The starting design is an antibody Fv that does not sit anywhere definite on its target, a DUF4286 domain-containing protein from Sphingobacterium: the modelling cannot place it with confidence. Nothing here has been assayed, and every structure and effect on binding is a prediction.

The target: MYLYNISIIIEESQHHALFSWVQQSWIPTLPADTKLLKMVNSPHEGYTYCIQLIVNDEQQIQHFQSEHISSLQAHIAQHHSEKAFIFDSVMQYL

The starting Fv: VH: QVQLVQSGAEVKKPGASVKVSCKAFGYKFLFHEIHWVRQAPGQGLEWVGWIFPLDATTNYAQKFQGRVTMTRDTSISTAYMELSRLRSDDTAVYYCARMNGTISALDIWGQGTMVTVSS VL: DIQMTQSPSSVSASVGDRVTIACRASESVGSWLNWYQQRPGKAPQLLIYAASTLHSGVPSRFSGSGSGTDFTLTINSLQPEDFATYYCQQSLLHTVTFGGGTKLEIK

Predicted starting complex, target first:
Amino acid sequence: MYLYNISIIIEESQHHALFSWVQQSWIPTLPADTKLLKMVNSPHEGYTYCIQLIVNDEQQIQHFQSEHISSLQAHIAQHHSEKAFIFDSVMQYL
Amino acid sequence: QVQLVQSGAEVKKPGASVKVSCKAFGYKFLFHEIHWVRQAPGQGLEWVGWIFPLDATTNYAQKFQGRVTMTRDTSISTAYMELSRLRSDDTAVYYCARMNGTISALDIWGQGTMVTVSS
Amino acid sequence: DIQMTQSPSSVSASVGDRVTIACRASESVGSWLNWYQQRPGKAPQLLIYAASTLHSGVPSRFSGSGSGTDFTLTINSLQPEDFATYYCQQSLLHTVTFGGGTKLEIK
Repeated sequence: MYLYNISIIIEESQHHALFSWVQQSWIPTLPADTKLLKMVNSPHEGYTYCIQLIVNDEQQIQHFQSEHISSLQAHIAQHHSEKAFIFDSVMQYL
Repeated sequence: QVQLVQSGAEVKKPGASVKVSCKAFGYKFLFHEIHWVRQAPGQGLEWVGWIFPLDATTNYAQKFQGRVTMTRDTSISTAYMELSRLRSDDTAVYYCARMNGTISALDIWGQGTMVTVSS
Repeated sequence: DIQMTQSPSSVSASVGDRVTIACRASESVGSWLNWYQQRPGKAPQLLIYAASTLHSGVPSRFSGSGSGTDFTLTINSLQPEDFATYYCQQSLLHTVTFGGGTKLEIK
């Protein structure tokens, strides 16, 4: 069983616009059990949000990436270039 | 100007270690993975691994697990790759490259560092 | 790990020709497929990302297509500066796998 995590790092100047789009346009397209988290006590400037999904295998991660991550990437590249950043990680439950 | 500048060529004996540096300019170093890719003479590209400078999280190709260590110094925007227990088949040009997370591609490459392992 | 297979391993073509290079992934990578150009003695350079999007400054004679497991790079009206080796690459799940490369010789 795996946790798939996507972190979105947003500069202050972009925060309202990007996070509004994330909540109103992108999140509604995701699986119902997807969790939205805000990082507390971030060691860097800006806002960090995490989107988390628990899956049973890596193929479910690949499906999520192909269905959902590319639209997030495209939106950030078009509207928030070099002022918002994405990275993801895969963790395994022990 | 966005660029990655690598340390100079190295000549090593089998069994030694090498540490290659990669200094970033003109972009936010913390928020982009640095990947390391090598190319043996006349051969293709081989992925070694990556480091995420913000938290120093790493992911290494299975082939290099246990022999490679990737680190960074955020104060000077520099990433490092150290490869230990060198063999003659580790002779290659070693590249660092920035992964742009919004396009999922290696969009900026260093000039490469030749590492020669010979007895 | 996802394996990337390129074909052909080399191709000879004349200036003005159309050249097509194939890349196949062992598992679906969606649109997470990139193309790089490496000229002799130089570092690789990003050419195409997300299967079909041209990187900034790349001439329009280059195009990419495909999704899932089968991808192609096409060079229309081949130019002398296009003499290089071309690599496909996947970046699904934060691992990177390159194809074996296709050496393009102009003649």

Numbering runs sequentially along each chain rather than by an antibody scheme. Antibody residues are marked heavy or light, and all others belong to the target. Each design is made from, and judged against, the best so far, which I call the template.

Heavy H32P with heavy F52L, applied to the starting Fv, yields what is predicted to be a looser binder. Proline restricts the CDR-H1 backbone and leucine removes a ring from CDR-H2, but neither version docks reliably, so there are no contacts to explain the loss.

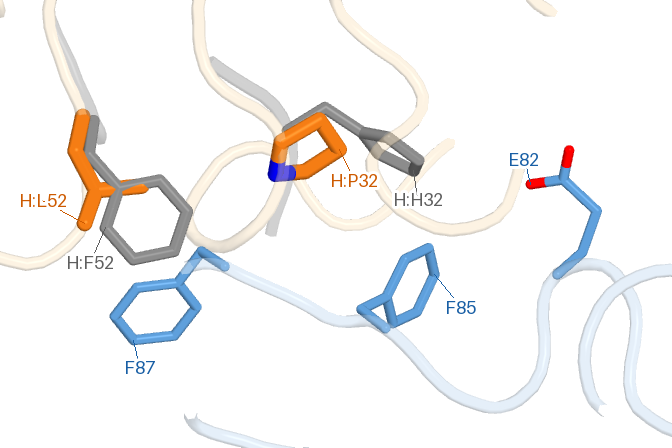
Heavy H32P and F52L near target Glu82, Phe85 and Phe87, with old side chains gray, new ones orange and target residues blue. Only one of the repeated predictions is pictured each time, with dashes for its possible hydrogen bonds; the discussion ignores those that don't recur across predictions.

The way I read the prediction, light W32Y is a large gain for binding. The Fv now takes a definite position, in which this CDR-L1 tyrosine lies against Gln65 and hydrogen bonds to its backbone and to Gln73. A smaller ring tipped with a hydroxyl probably suits this polar helical surface better than the bulky indole. This design becomes the template.

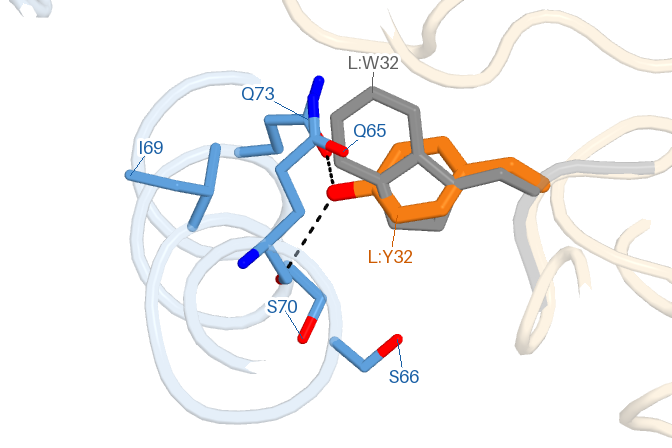
Light W32Y beside target Gln65, Ser66, Ile69, Ser70 and Gln73.

In the variant with heavy E33K and heavy T102S, modelled binding is weaker than in the template. Heavy Lys33 forms a salt bridge with Asp88, where the glutamate had no lasting partner, and heavy Ser102 trades packing against Ile76 for a hydrogen bond to the Ala84 backbone. Contacts also appear with Glu82, Ala77 and Ile69. However, heavy Ser104 loses its hydrogen bond to Gln73 and light Tyr32 its bond to the Gln65 backbone, which may outweigh the additions.

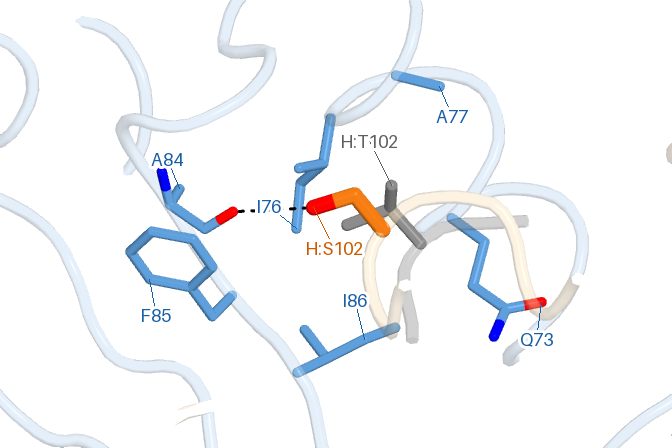
Heavy T102S among target Gln73, Ile76, Ala77, Ala84 and Ile86.

As a result of heavy F31M and heavy L54P, a great deal of predicted affinity is lost, and the Fv no longer settles on a site. In the template, heavy Phe31 nestles among Ile9, His44 and Phe85, while heavy Leu54 also leans on His44. That cluster looks like an anchor, though I cannot divide the blame between the mutations.

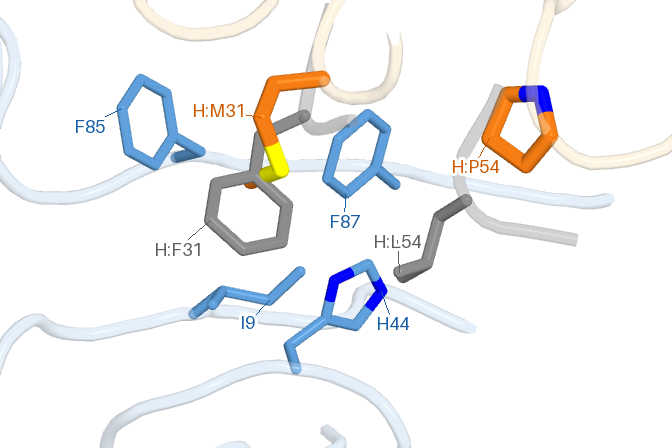
Heavy F31M and L54P with target Ile9, His44, Phe85 and Phe87.

The computed effect of heavy F52V with light L92K is a large reduction in binding. Valine does not reach Phe87, which the phenylalanine ring covered, and heavy Leu54 comes away from His44. Light Lys92 stays against Gln62 and adds a hydrogen bond to it, but gives up the leucine's contact with Gln65. An exposed polar bond seems poor payment for that much packing.

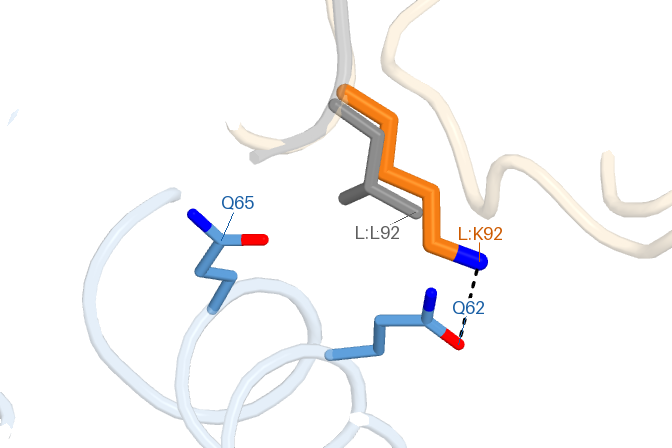
Light L92K beside target Gln62 and Gln65.

Applied to the template, heavy T102L and light S28H yield a looser binder in the model. Heavy Leu102 spreads from Ile76 onto Ala77 and Ile86, while light position 28 only grazes Gln62 either way. Meanwhile, the salt bridge from heavy Arg98 to Glu82 disappears. Perhaps the larger side chain nudges CDR-H3, at a cost the extra packing cannot cover.

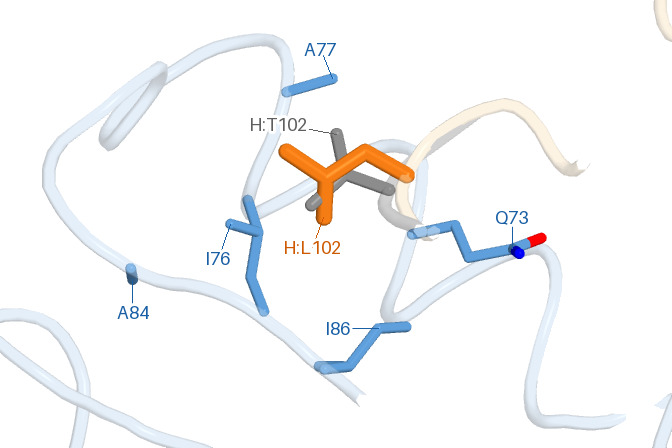
Heavy T102L among target Ile76, Ala77, Ala84 and Ile86.

As I see it, heavy H32Y with light H94S is a severe loss for predicted binding. The heavy histidine rested on Phe85 and the light one on Asp88, and with both replaced the Fv cannot be placed reliably. Either mutation, or the combination, could be responsible.

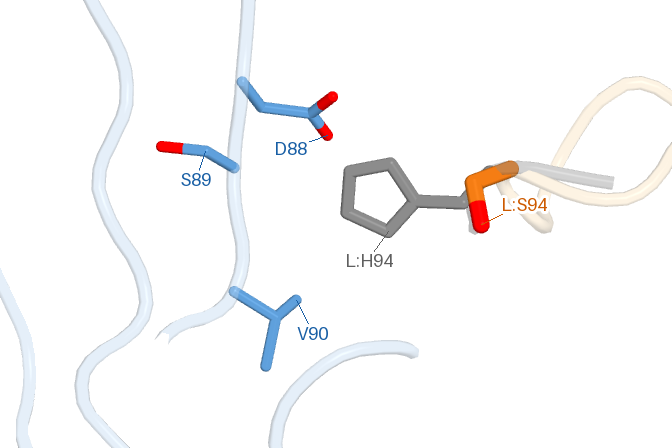
Light H94S, laid onto the template's pose, near target Asp88, Ser89 and Val90.

In the heavy R98Q variant, the hold on the target is predicted to be far weaker than in the template. The arginine pairs with Glu82, whereas the shorter, neutral glutamine finds no stable partner. This mutation stands alone, so the loss belongs to this position, and the missing salt bridge is the likeliest reason.

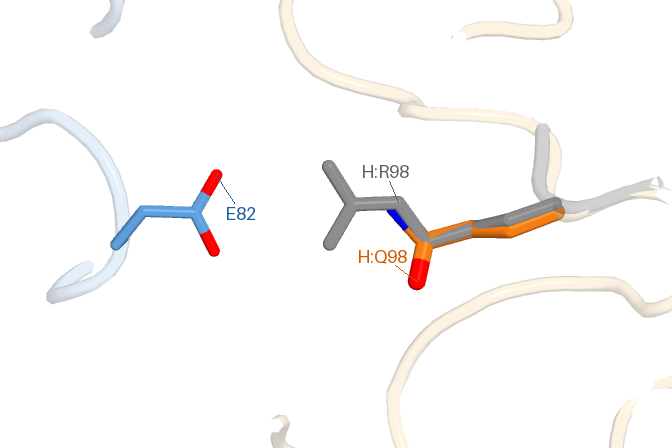
Heavy R98Q opposite target Glu82.

With light E27Y and light H94W, much of the computed affinity is lost, along with any definite docking. Light Glu27 only brushed Gln62, while light His94 lay against Asp88. I suspect that the indole is too large for that spot, but the tyrosine is not ruled out.

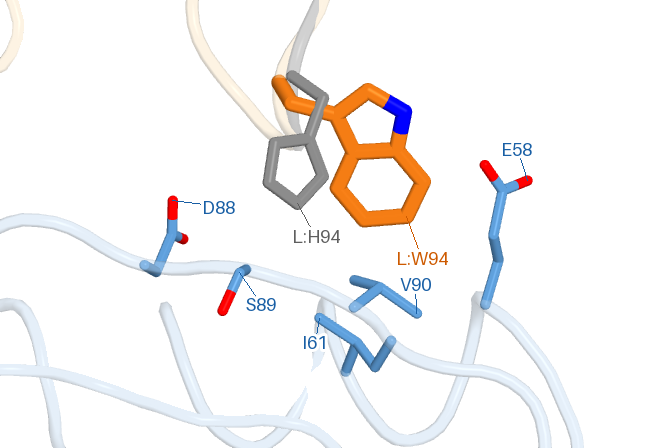
Light H94W, laid onto the template's pose, near target Glu58, Ile61, Asp88 and Val90.

Judged against the template, the effect of heavy H32Q with heavy G101S is an improvement in predicted binding. Heavy Gln32 rests on Phe85 as the histidine did. Heavy Ser101 keeps the glycine's backbone hydrogen bond to Gln73, and now also touches Ile86 and bonds to its backbone, linking a target helix and strand. Light Tyr32 gains a bond to the Ser70 backbone and packing against Ser70 and Gln73. The serine shows the more obvious change, but the credit goes to the pair, and both enter the template.

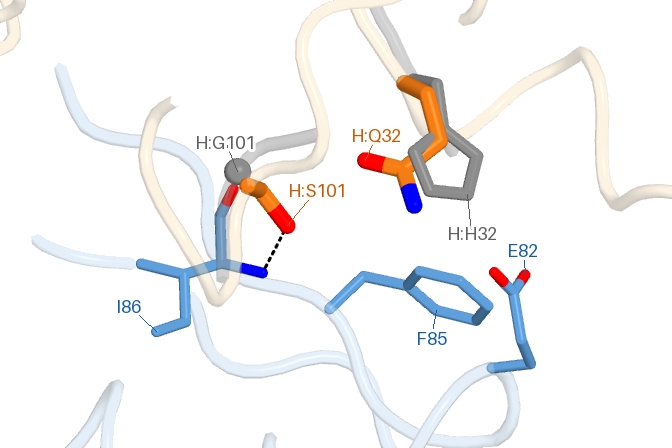
Heavy G101S and H32Q with target Glu82, Phe85 and Ile86.

Light H94G, applied to this new template, yields a binder predicted to be about equivalent. Here the histidine only skims Glu58, Ile61, Gln65 and Asp88, and glycine makes no lasting contact. The side chain appears dispensable in this background, so its removal alone may not explain the earlier losses involving this position. The template keeps the histidine.

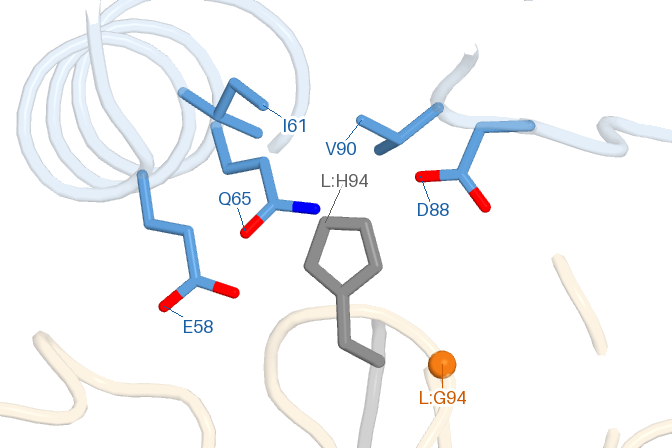
Light H94G near target Glu58, Ile61, Gln65 and Asp88.

To my eye, heavy T102S with heavy I103L is close to a non-event for modelled binding. Serine lies against Ile76 and Ala77 as threonine does, and heavy position 103 hardly reaches Ala77 with either side chain. Neither mutation is kept from this design.

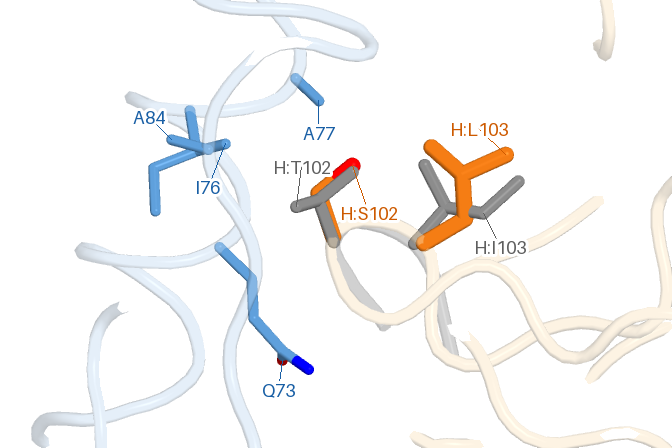
Heavy T102S and I103L beside target Gln73, Ile76, Ala77 and Ala84.

In the variant that puts heavy E33K and heavy T102S on the current template, predicted binding is stronger. Heavy Lys33 lies against Phe87, which the glutamate scarcely reached, and heavy Ser102 retains Ile76 and Ala77. Lysine's long chain and positive charge are plausible partners for an aromatic ring, although it is never tested alone. This same pair was a loss before heavy Gln32 and Ser101 arrived, so they presumably change how the loops present it. Both mutations are carried forward.

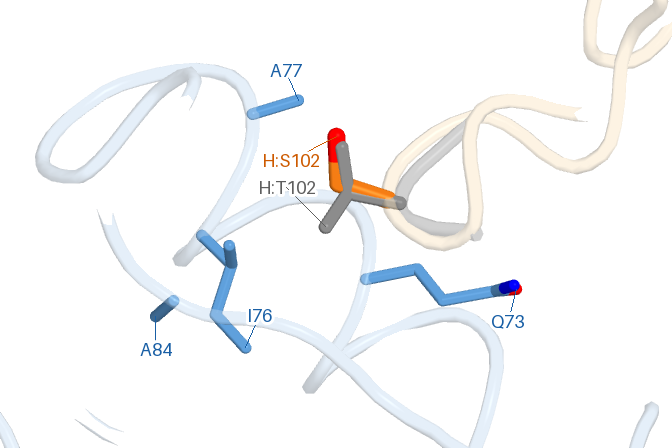
Heavy T102S with target Gln73, Ile76, Ala77 and Ala84.

As a result of heavy F31V and light Y32I, computed affinity is lost, and the Fv shifts on the target. Heavy Val31 leaves the Ile9, His44 and Phe85 cluster and merely grazes Phe87. Light Ile32 touches Ser70, Gln73 and Ala74 but cannot supply the tyrosine's hydrogen bonds. Heavy Lys28 lets go of Glu11 and Phe85, and heavy Gln32 also leaves Phe85. New polar links to Asp88, Glu82 and the Ile86 backbone apparently fail to compensate.

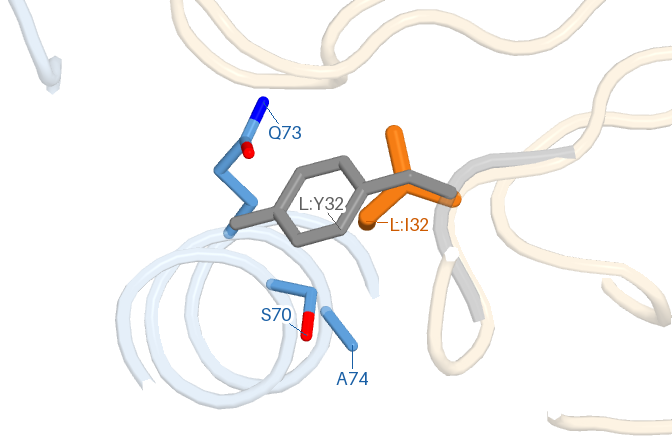
Light Y32I, with the template laid onto the new pose, near target Ser70, Gln73 and Ala74.

The expected effect of light E27H with light S28L on binding is roughly neutral. Both positions sit at the rim near Gln62, where light His27 makes no persistent contact and light Leu28 remains marginal. Heavy Leu54 takes over from heavy Lys33 against Phe87, which may be an even exchange. The template stays as it is.

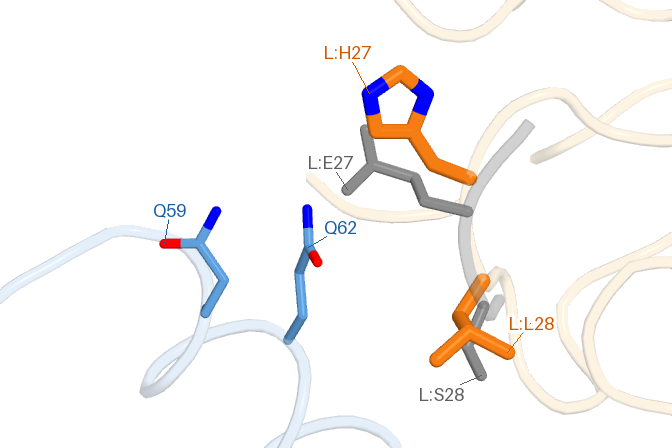
Light E27H and S28L near target Gln59 and Gln62.

The best design overall therefore carries light W32Y with heavy H32Q, E33K, G101S and T102S. It has a confidently modelled interface and is predicted to bind far better than the start.

Its sequence: VH: QVQLVQSGAEVKKPGASVKVSCKAFGYKFLFQKIHWVRQAPGQGLEWVGWIFPLDATTNYAQKFQGRVTMTRDTSISTAYMELSRLRSDDTAVYYCARMNSSISALDIWGQGTMVTVSS VL: DIQMTQSPSSVSASVGDRVTIACRASESVGSYLNWYQQRPGKAPQLLIYAASTLHSGVPSRFSGSGSGTDFTLTINSLQPEDFATYYCQQSLLHTVTFGGGTKLEIK

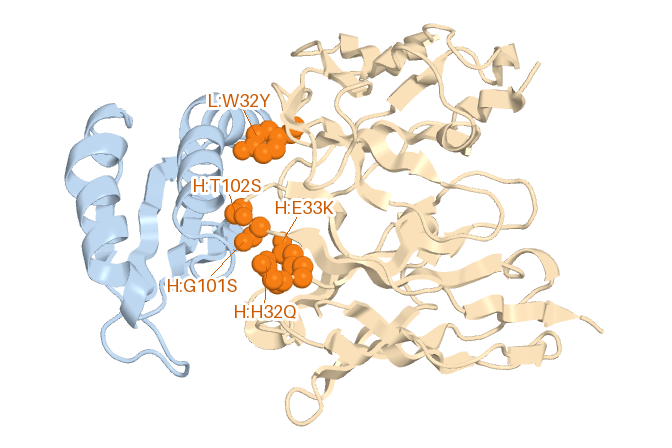
The whole final complex, with the target pale blue, the Fv pale orange and the side chains that differ from the start as orange spheres.

The predictions favor a binder that holds the target's helical face and the neighboring strands together. On the helical side, the clearest preference is for tyrosine at light 32, which packs and hydrogen bonds along Gln65, Ser70 and Gln73, with light Leu92 and Leu93 beside it on Gln65. On the strands, they favor rings at heavy 31 and 52 against Phe85 and Phe87, supported by heavy Leu54 on the His44 loop. Heavy Arg98 should stay to pair with Glu82, and heavy Lys28 supplies another salt bridge at Glu11. Small hydroxyl side chains suit heavy 101 and 102, accompanied by glutamine at heavy 32 and lysine at heavy 33.

The predictions argue against neutralizing heavy Arg98 and, on the evidence of paired mutations, against replacing those rings with aliphatic side chains, adding proline to CDR-H1 or CDR-H2, or enlarging heavy 102 or light 94. Light 27 and 28 show little promise. New contacts tend not to pay when established ones are displaced, and a pair of mutations that loses on one template can be worth trying again once its neighbors have changed.